# Designing a minibinder against a DUF86 domain-containing protein

The target is a DUF86 domain-containing protein with this sequence: MSEKGLEREWRFYIDDMVGFGEKVLSYTDGLDQIGFLNDDLIYDATLRNLELIGEAATRIPDEVRQRYPEVPWRLIIATRNRLIHAYLGIDEDTVWSIIQDNVPELLEYLKTIRNESKVDISTENDLFD

The starting minibinder has this sequence: SRNEYRRDILREAREVIAKAERGEVTPYVIMSLYLHKFILTSMIRELEASPDRDEPENQEILRETREVKERVERVLRRIRESQ

Backbone model:
């Protein structure tokens, strides 16, 4: 009895990436760049969730990454690697641009991936009503 | 190696820059440009802080990274101004 395959495991990591991205947007909602950089709690929490997006992306199999080439998987993971070594200094202007422009776009793609994976699952649970 | 990784980043950045210079300005291209700018800036700081920065290969990569970063910045500026 093996209904749980690698397909279900990677979908959990997609869900994680969506959740982390939504936290990034929630934490920074209503802020400008100065407000973001001057609030230590928001800044740290936001960067942590950006890092977690990349960590979850490392768990996505190459086969899945190749299926969804609209996501720059390698660059997302490389960005996470640089965030871990932030003691060398962070390009805060570019981080702000990533939050404002790239995270929302990435979320749209990830939600599309999540919906496609759910459609591939049996419709046994459609009989709630 | 680190230098093989750095050369791969530079190659990929040049490809995305070329797409943008041809007028191919998709969400993927814009996202990739910002991510490259972040990564290239970090690479410069890493190389500048390295005890082996004066080795010829590392100096060559540092020069190339600065050059590619400047191109990324120019392309991003043009995109921002056209919007």
């Amino acid at each position: 009895m093996s209904e749980k395959g690698l397909e279900r495991e990677w979908r959990f990591y997609i869900d994680d990436m969506v959740g982390f991205g939504e936290k990034v947007l929630s934490y920074t909602d209503g802020l400008d760049q100065i407000g973001f950089l001057n609030d230590d709690l928001i800044y740290d929490a936001t960067l942590r969730n950006l890092e977690l997006i990349g960590e979850a992306a490392t768990r996505i199999p190459d086969e899945v990454r190749q299926r969804y080439p609209e996501v720059p998987w390698r660059l997302i993971i490389a960005t996470r690697n640089r965030l871990i070594h932030a003691y060398l200094g962070i390009d805060e202007d570019t981080v702000w641009s990533i939050i404002q422009d790239n995270v929302p776009e990435l979320l749209e793609y990830l939600k599309t991936i999540r919906n496609e994976s759910k459609v591939d699952i049996s419709t046994e649970n459609d009989l709630f009503d | 190696s680190r230098n093989e990784y750095r050369r791969d980043i530079l190659r990929e950045a040049r490809e995305v820059i070329a797409k943008a210079e041809r007028g191919e300005v998709t969400p993927y291209v814009i996202m990739s440009l910002y991510l490259h700018k972040f990564i290239l800036t970090s690479m410069i700081r890493e190389l500048e802080a390295s005890p082996d920065r004066d080795e010829p290969e590392n100096q060559e990569i540092l020069r190339e990274t600065r050059e590619v970063k400047e191109r990324v910045e120019r392309v991003l500026r043009r995109i921002r101004e056209s919007q």

Nothing here is measured in a laboratory: every structure and every verdict on a swap comes from computation.

1. What happens when the binder takes tyrosine in place of Pro27 and phenylalanine in place of Ser42? Both positions lie in its second helix, where Pro27 rests against the target's Glu105 and Ser42 touches and hydrogen-bonds to the target's Arg82. The pair is predicted to be very harmful, and the starting design remains the incumbent. The candidate cannot be placed reliably on the target, so its contacts are unknown. Phenylalanine cannot make serine's hydrogen bond, and either ring may be too bulky, but the blame cannot be divided between the swaps.

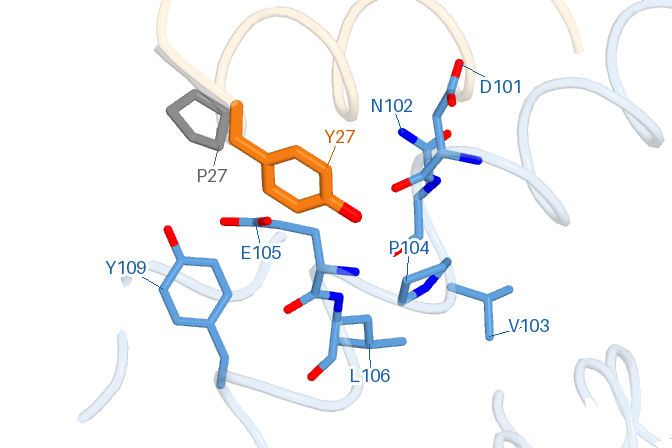
Tyrosine (orange) in place of Pro27 (gray), overlaid on the incumbent's pose, with target residues including Pro104, Glu105 and Tyr109 in blue. These views use one predicted model apiece and draw its polar contacts as dashes; the text counts only contacts that most of the models share.

2. How does the binder fare with tyrosine in place of Phe38? This second-helix ring sits among the target's Thr79, Arg82, Leu83, Ile90, Val95 and Ile98. The swap is predicted to be harmful, so Phe38 stays. No dependable complex emerges, but the only chemical difference is a hydroxyl group, which this largely nonpolar pocket probably has trouble fitting or supplying with a hydrogen bond.

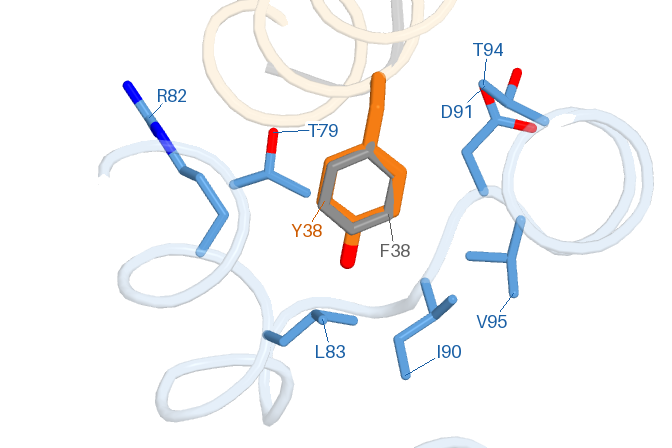
Tyrosine in place of Phe38, with target residues including Thr79, Leu83, Ile90 and Val95.

3. What about valine in place of Arg45 together with glutamine in place of Glu46? Farther along the second helix, Arg45 hydrogen-bonds to the backbone of the target's Gly89, and Glu46 forms a salt bridge with the target's Arg82. Predicted to be harmful, the combination is set aside, and its position on the target is uncertain. Valine's side chain cannot donate a hydrogen bond and glutamine lacks the charge for a salt bridge, so either loss could contribute.

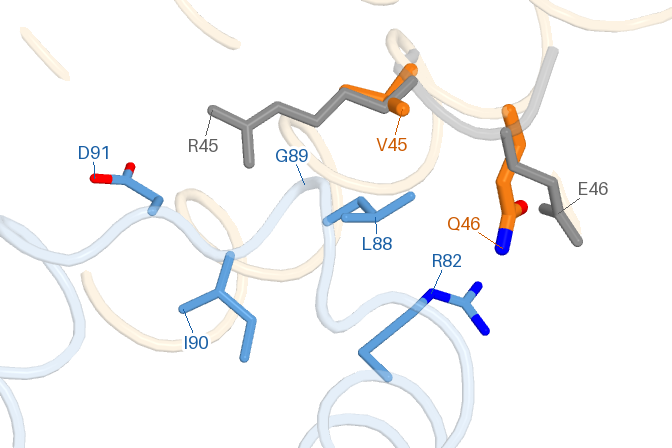
Valine in place of Arg45 and glutamine in place of Glu46, near the target's Arg82 and Leu88 through Asp91.

4. Does leucine in place of Lys37 make a difference? In the incumbent, this second-helix lysine leans on the target's Thr94. The swap is predicted to be harmless but brings no gain, and the incumbent keeps its lysine. Leucine touches Thr94 too, which suggests that a hydrocarbon side chain can serve here without a positive charge.

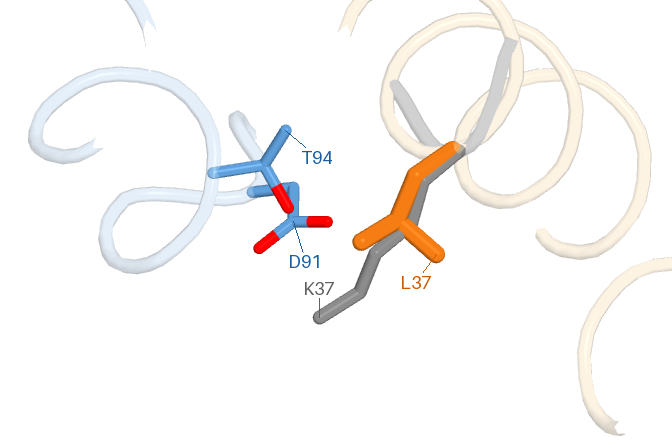
Leucine in place of Lys37, beside the target's Asp91 and Thr94.

5. What comes of valine in place of Ile39, a second-helix residue that lies against the target's Leu75 and Ala78? This trim is predicted to be harmful and is not kept. The candidate has no trustworthy placement to inspect. Valine has the same branching as isoleucine with one carbon fewer, so that carbon may be needed to fill the space against the target helix.

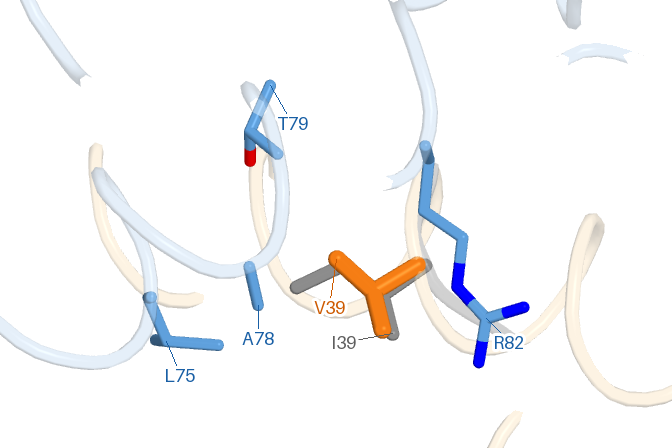
Valine in place of Ile39, facing the target's Leu75, Ala78, Thr79 and Arg82.

6. And how does threonine in place of Ile39 do, at the same contact with the target's Leu75 and Ala78? It is predicted to be very harmful, so isoleucine stays. Again the complex is unsettled. Threonine is about the size of valine but carries a hydroxyl where valine has a methyl group. The larger setback suggests that polarity on this nonpolar patch adds to the cost of a shorter side chain.

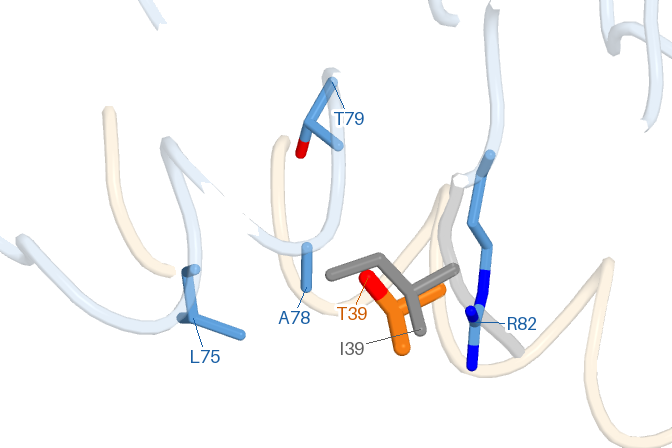
Threonine in place of Ile39, with the target's Leu75, Ala78, Thr79 and Arg82.

7. What is the effect of glutamate in place of Asp8 along with isoleucine in place of Leu35? Asp8, in the binder's first helix, only grazes the target's Arg74, while Leu35, in the second, nestles against the target's Pro72, Leu75 and Ile98. Together the swaps are predicted to be very harmful, and both are dropped. No reliable contacts can be read from the candidate. Leu35 is more involved in the interface and is thus the likelier cause, though this pair alone cannot establish that.

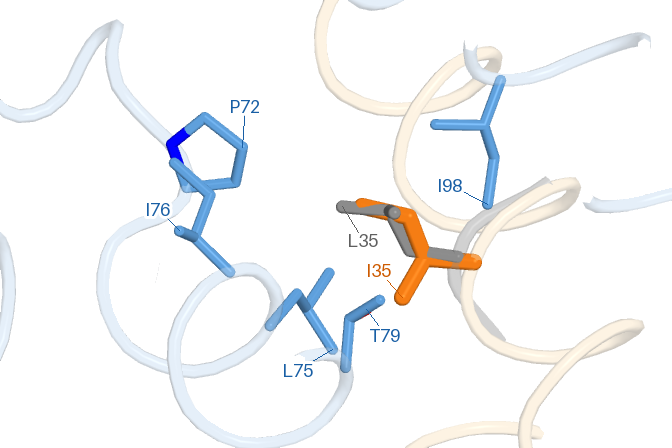
Isoleucine in place of Leu35, among the target's Pro72, Leu75, Ile76, Thr79 and Ile98.

8. How does the design respond to aspartate in place of Glu12 and lysine in place of Tyr28? Glu12, in the first helix, lies against the target's Arg74 and forms a salt bridge with it. Tyr28, in the second, touches Glu70 and Pro72 in a target loop. The pair is predicted to be helpful, and this candidate becomes the incumbent. Asp12 keeps the salt bridge, while Lys28 touches Glu70 and hydrogen-bonds to the backbone of the target's Pro69. The binder's Leu35 also loses its contact with Pro72. A flexible, positive side chain may suit a loop offering a backbone carbonyl and an acidic residue, but neither swap can take sole credit.

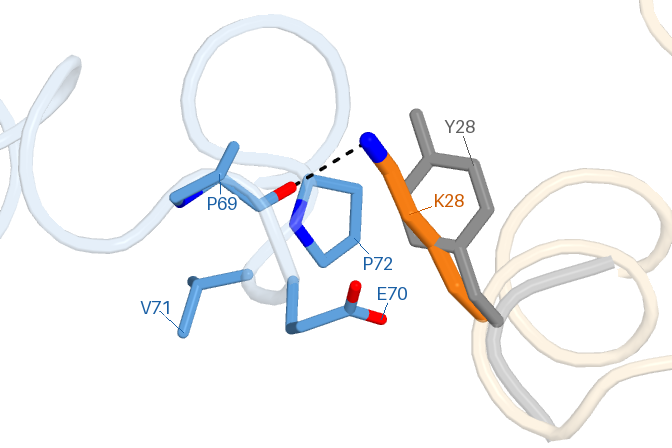
Lysine in place of Tyr28, alongside the target loop from Pro69 to Pro72.

9. What does phenylalanine in place of Tyr34 do? This second-helix tyrosine rests on the target's Ser97 and Asn102. Removing its hydroxyl is predicted to be harmful, so the incumbent stands. Phenylalanine touches the same two residues, and the contacts therefore leave the result unexplained. The hydroxyl may simply be more at home beside these polar neighbors.

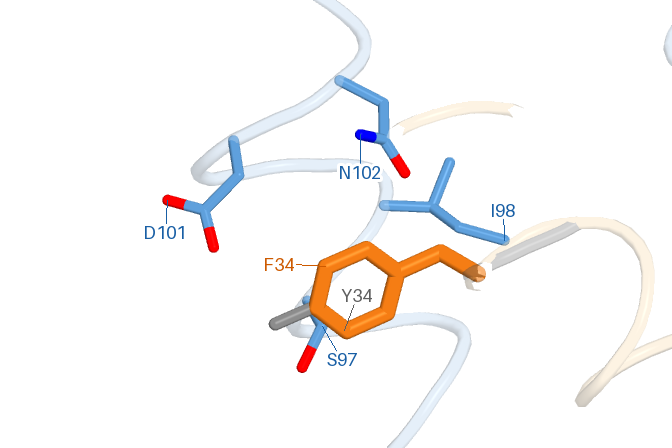
Phenylalanine in place of Tyr34, near the target's Ser97, Ile98, Asp101 and Asn102.

10. Where do histidine in place of Leu35 and leucine in place of Phe38 lead? The incumbent's Leu35 now meets the target's Leu75, Ile76, Thr79 and Ile98, and Phe38 still occupies the pocket that includes the target's Leu83, Ile90 and Val95. These swaps are predicted to be very harmful and are discarded, with no convincing arrangement on the target. Histidine brings polar atoms to a greasy surface and leucine fills less space than phenylalanine, so either or both could disrupt the packing.

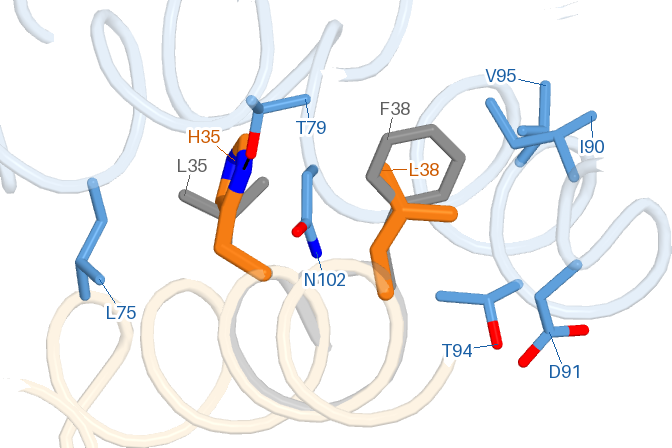
Histidine in place of Leu35 and leucine in place of Phe38, with target residues including Leu75, Thr79, Ile90 and Val95.

11. How about phenylalanine in place of Tyr5, a first-helix residue that just brushes the target's Ala78 and Arg82? The change is predicted to be harmful, and Tyr5 is retained. The new ring actually settles against Ala78, so the contacts offer no clear reason. A firmer local contact need not improve the design as a whole.

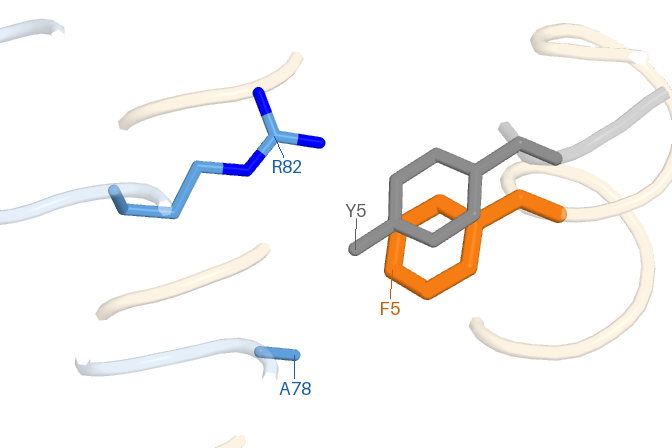
Phenylalanine in place of Tyr5, next to the target's Ala78 and Arg82.

12. What does isoleucine in place of Leu35 do on its own? The leucine contacts the target's Leu75, Ile76, Thr79 and Ile98. This single swap is predicted to be very harmful, leaving the incumbent unchanged. The candidate finds no secure placement. Since the two residues are isomers, shape is the likely issue: isoleucine branches closer to the backbone and may fit this surface or the helix less well. The same swap could be enough to account for the seventh candidate's result.

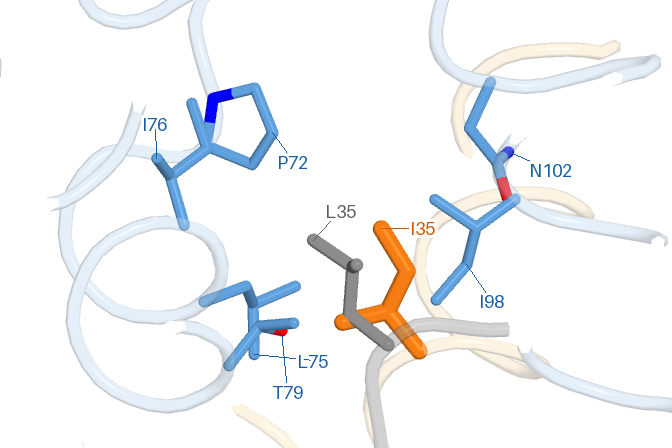
Isoleucine in place of Leu35, with target residues including Leu75, Ile76, Thr79 and Ile98.

13. What follows from asparagine in place of Lys28? The lysine touches the target's Glu70 and hydrogen-bonds to the backbone of its Pro69. Asparagine is predicted to be harmful here, so Lys28 carries forward. Asn28 still touches Glu70, but its hydrogen bond goes to that residue's backbone. Lysine's reach or charge may therefore matter more than merely having a hydrogen bond to the loop.

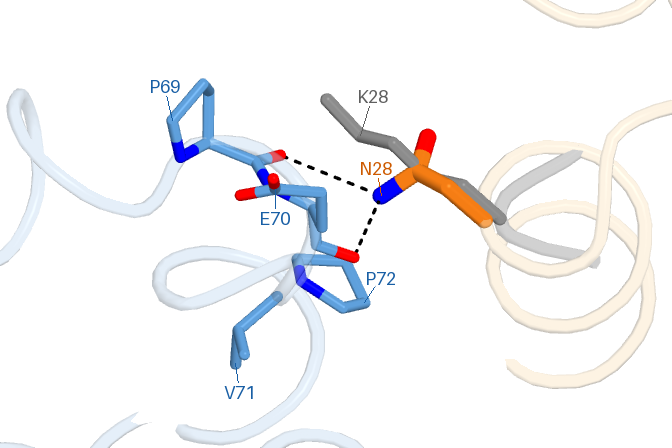
Asparagine in place of Lys28, beside the target's Pro69, Glu70, Val71 and Pro72.

14. What happens with proline in place of Arg2? This arginine sits at the start of the binder's first helix and has no consistent contact with the target. The swap is predicted to be very helpful, making this candidate the incumbent. Proline has no lasting target contact either, so the contacts do not explain the gain. Proline is often comfortable in a helix's first turn, and it might steady this end of the binder.

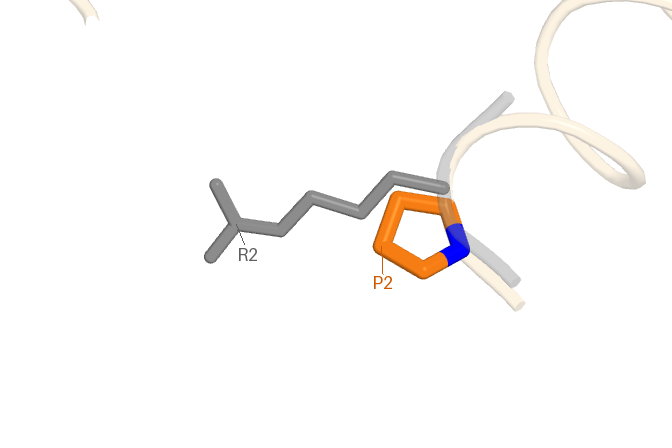
Proline in place of Arg2, with no target residue near enough to be drawn.

15. How does leucine in place of His36 turn out, where the second helix meets the target's Leu75? It is predicted to be helpful and joins the incumbent. Leu36 keeps the contact with Leu75, and the binder's neighboring Lys37 gains a hydrogen bond to the target's Thr94. Leucine is plausibly a better partner than polar histidine for another leucine, and its preference for helices may also contribute.

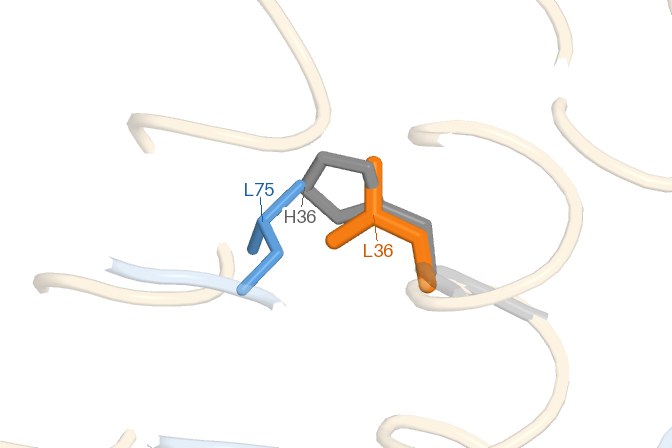
Leucine in place of His36, next to the target's Leu75.

16. What results from leucine in place of Arg45? In the incumbent, the arginine touches the target's Gly89 and hydrogen-bonds to the backbones of both Gly89 and Ile90. The swap is predicted to be harmless, with no advantage, so Arg45 stays. Leucine loses the hydrogen bonds but still rests on Gly89, suggesting that those bonds are dispensable in this design. The third candidate's setback may thus owe more to valine itself or to the loss of Glu46.

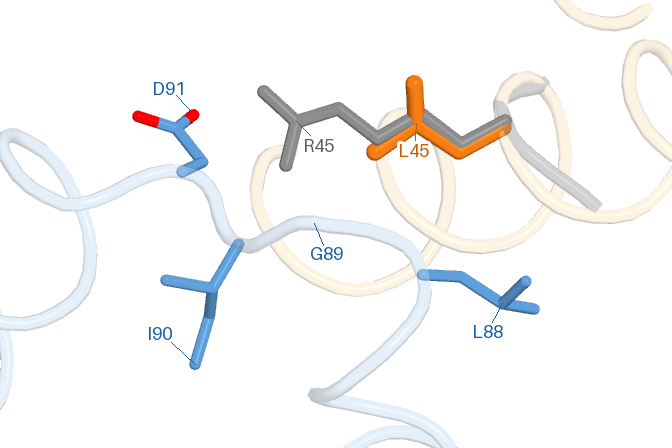
Leucine in place of Arg45, near the target's Leu88, Gly89, Ile90 and Asp91.

The best design overall is the fifteenth candidate, which is predicted to be far better than the start and has a confidently modelled interface. It carries proline in place of Arg2, aspartate in place of Glu12, lysine in place of Tyr28 and leucine in place of His36.

Its sequence is: SPNEYRRDILRDAREVIAKAERGEVTPKVIMSLYLLKFILTSMIRELEASPDRDEPENQEILRETREVKERVERVLRRIRESQ

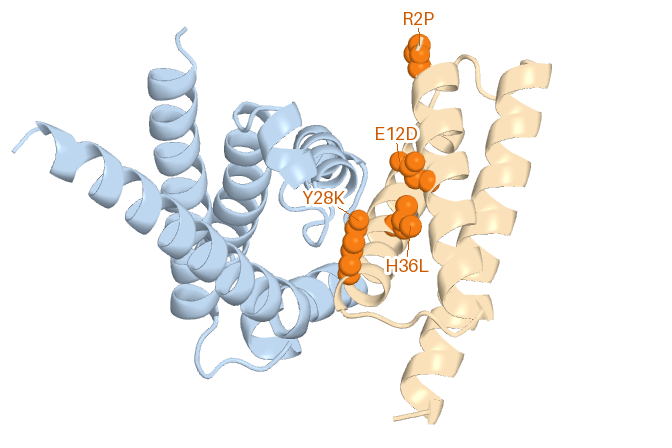
The whole final complex, with the target in pale blue, the binder in pale orange and the side chains that differ from the start as orange spheres.

Against this target, the predictions favor a binder helix with a closely fitted nonpolar center. The binder's Leu35, Phe38 and Ile39 cover a target surface that includes Leu75, Thr79, Leu83 and Ile98, and every candidate that alters them does worse. Keep leucine's shape at 35, a ring without a hydroxyl at 38 and isoleucine's full length at 39. Next to this center, leucine is preferred to histidine at 36.

Around the edges, the favored design pairs its Asp12 with the target's Arg74, its Lys28 with the target loop at Pro69 and Glu70, and its Ser42 and Glu46 with the target's Arg82. Of these, only position 28 is tested alone, and there lysine outdoes asparagine. Binder positions 37 and 45 each tolerate leucine, and proline is strongly favored at position 2, away from the interface. The predictions argue against removing the hydroxyl from the binder's Tyr5 or Tyr34, against placing bulky rings at 27 and 42 together, and against making the central side chains shorter, more polar or differently branched.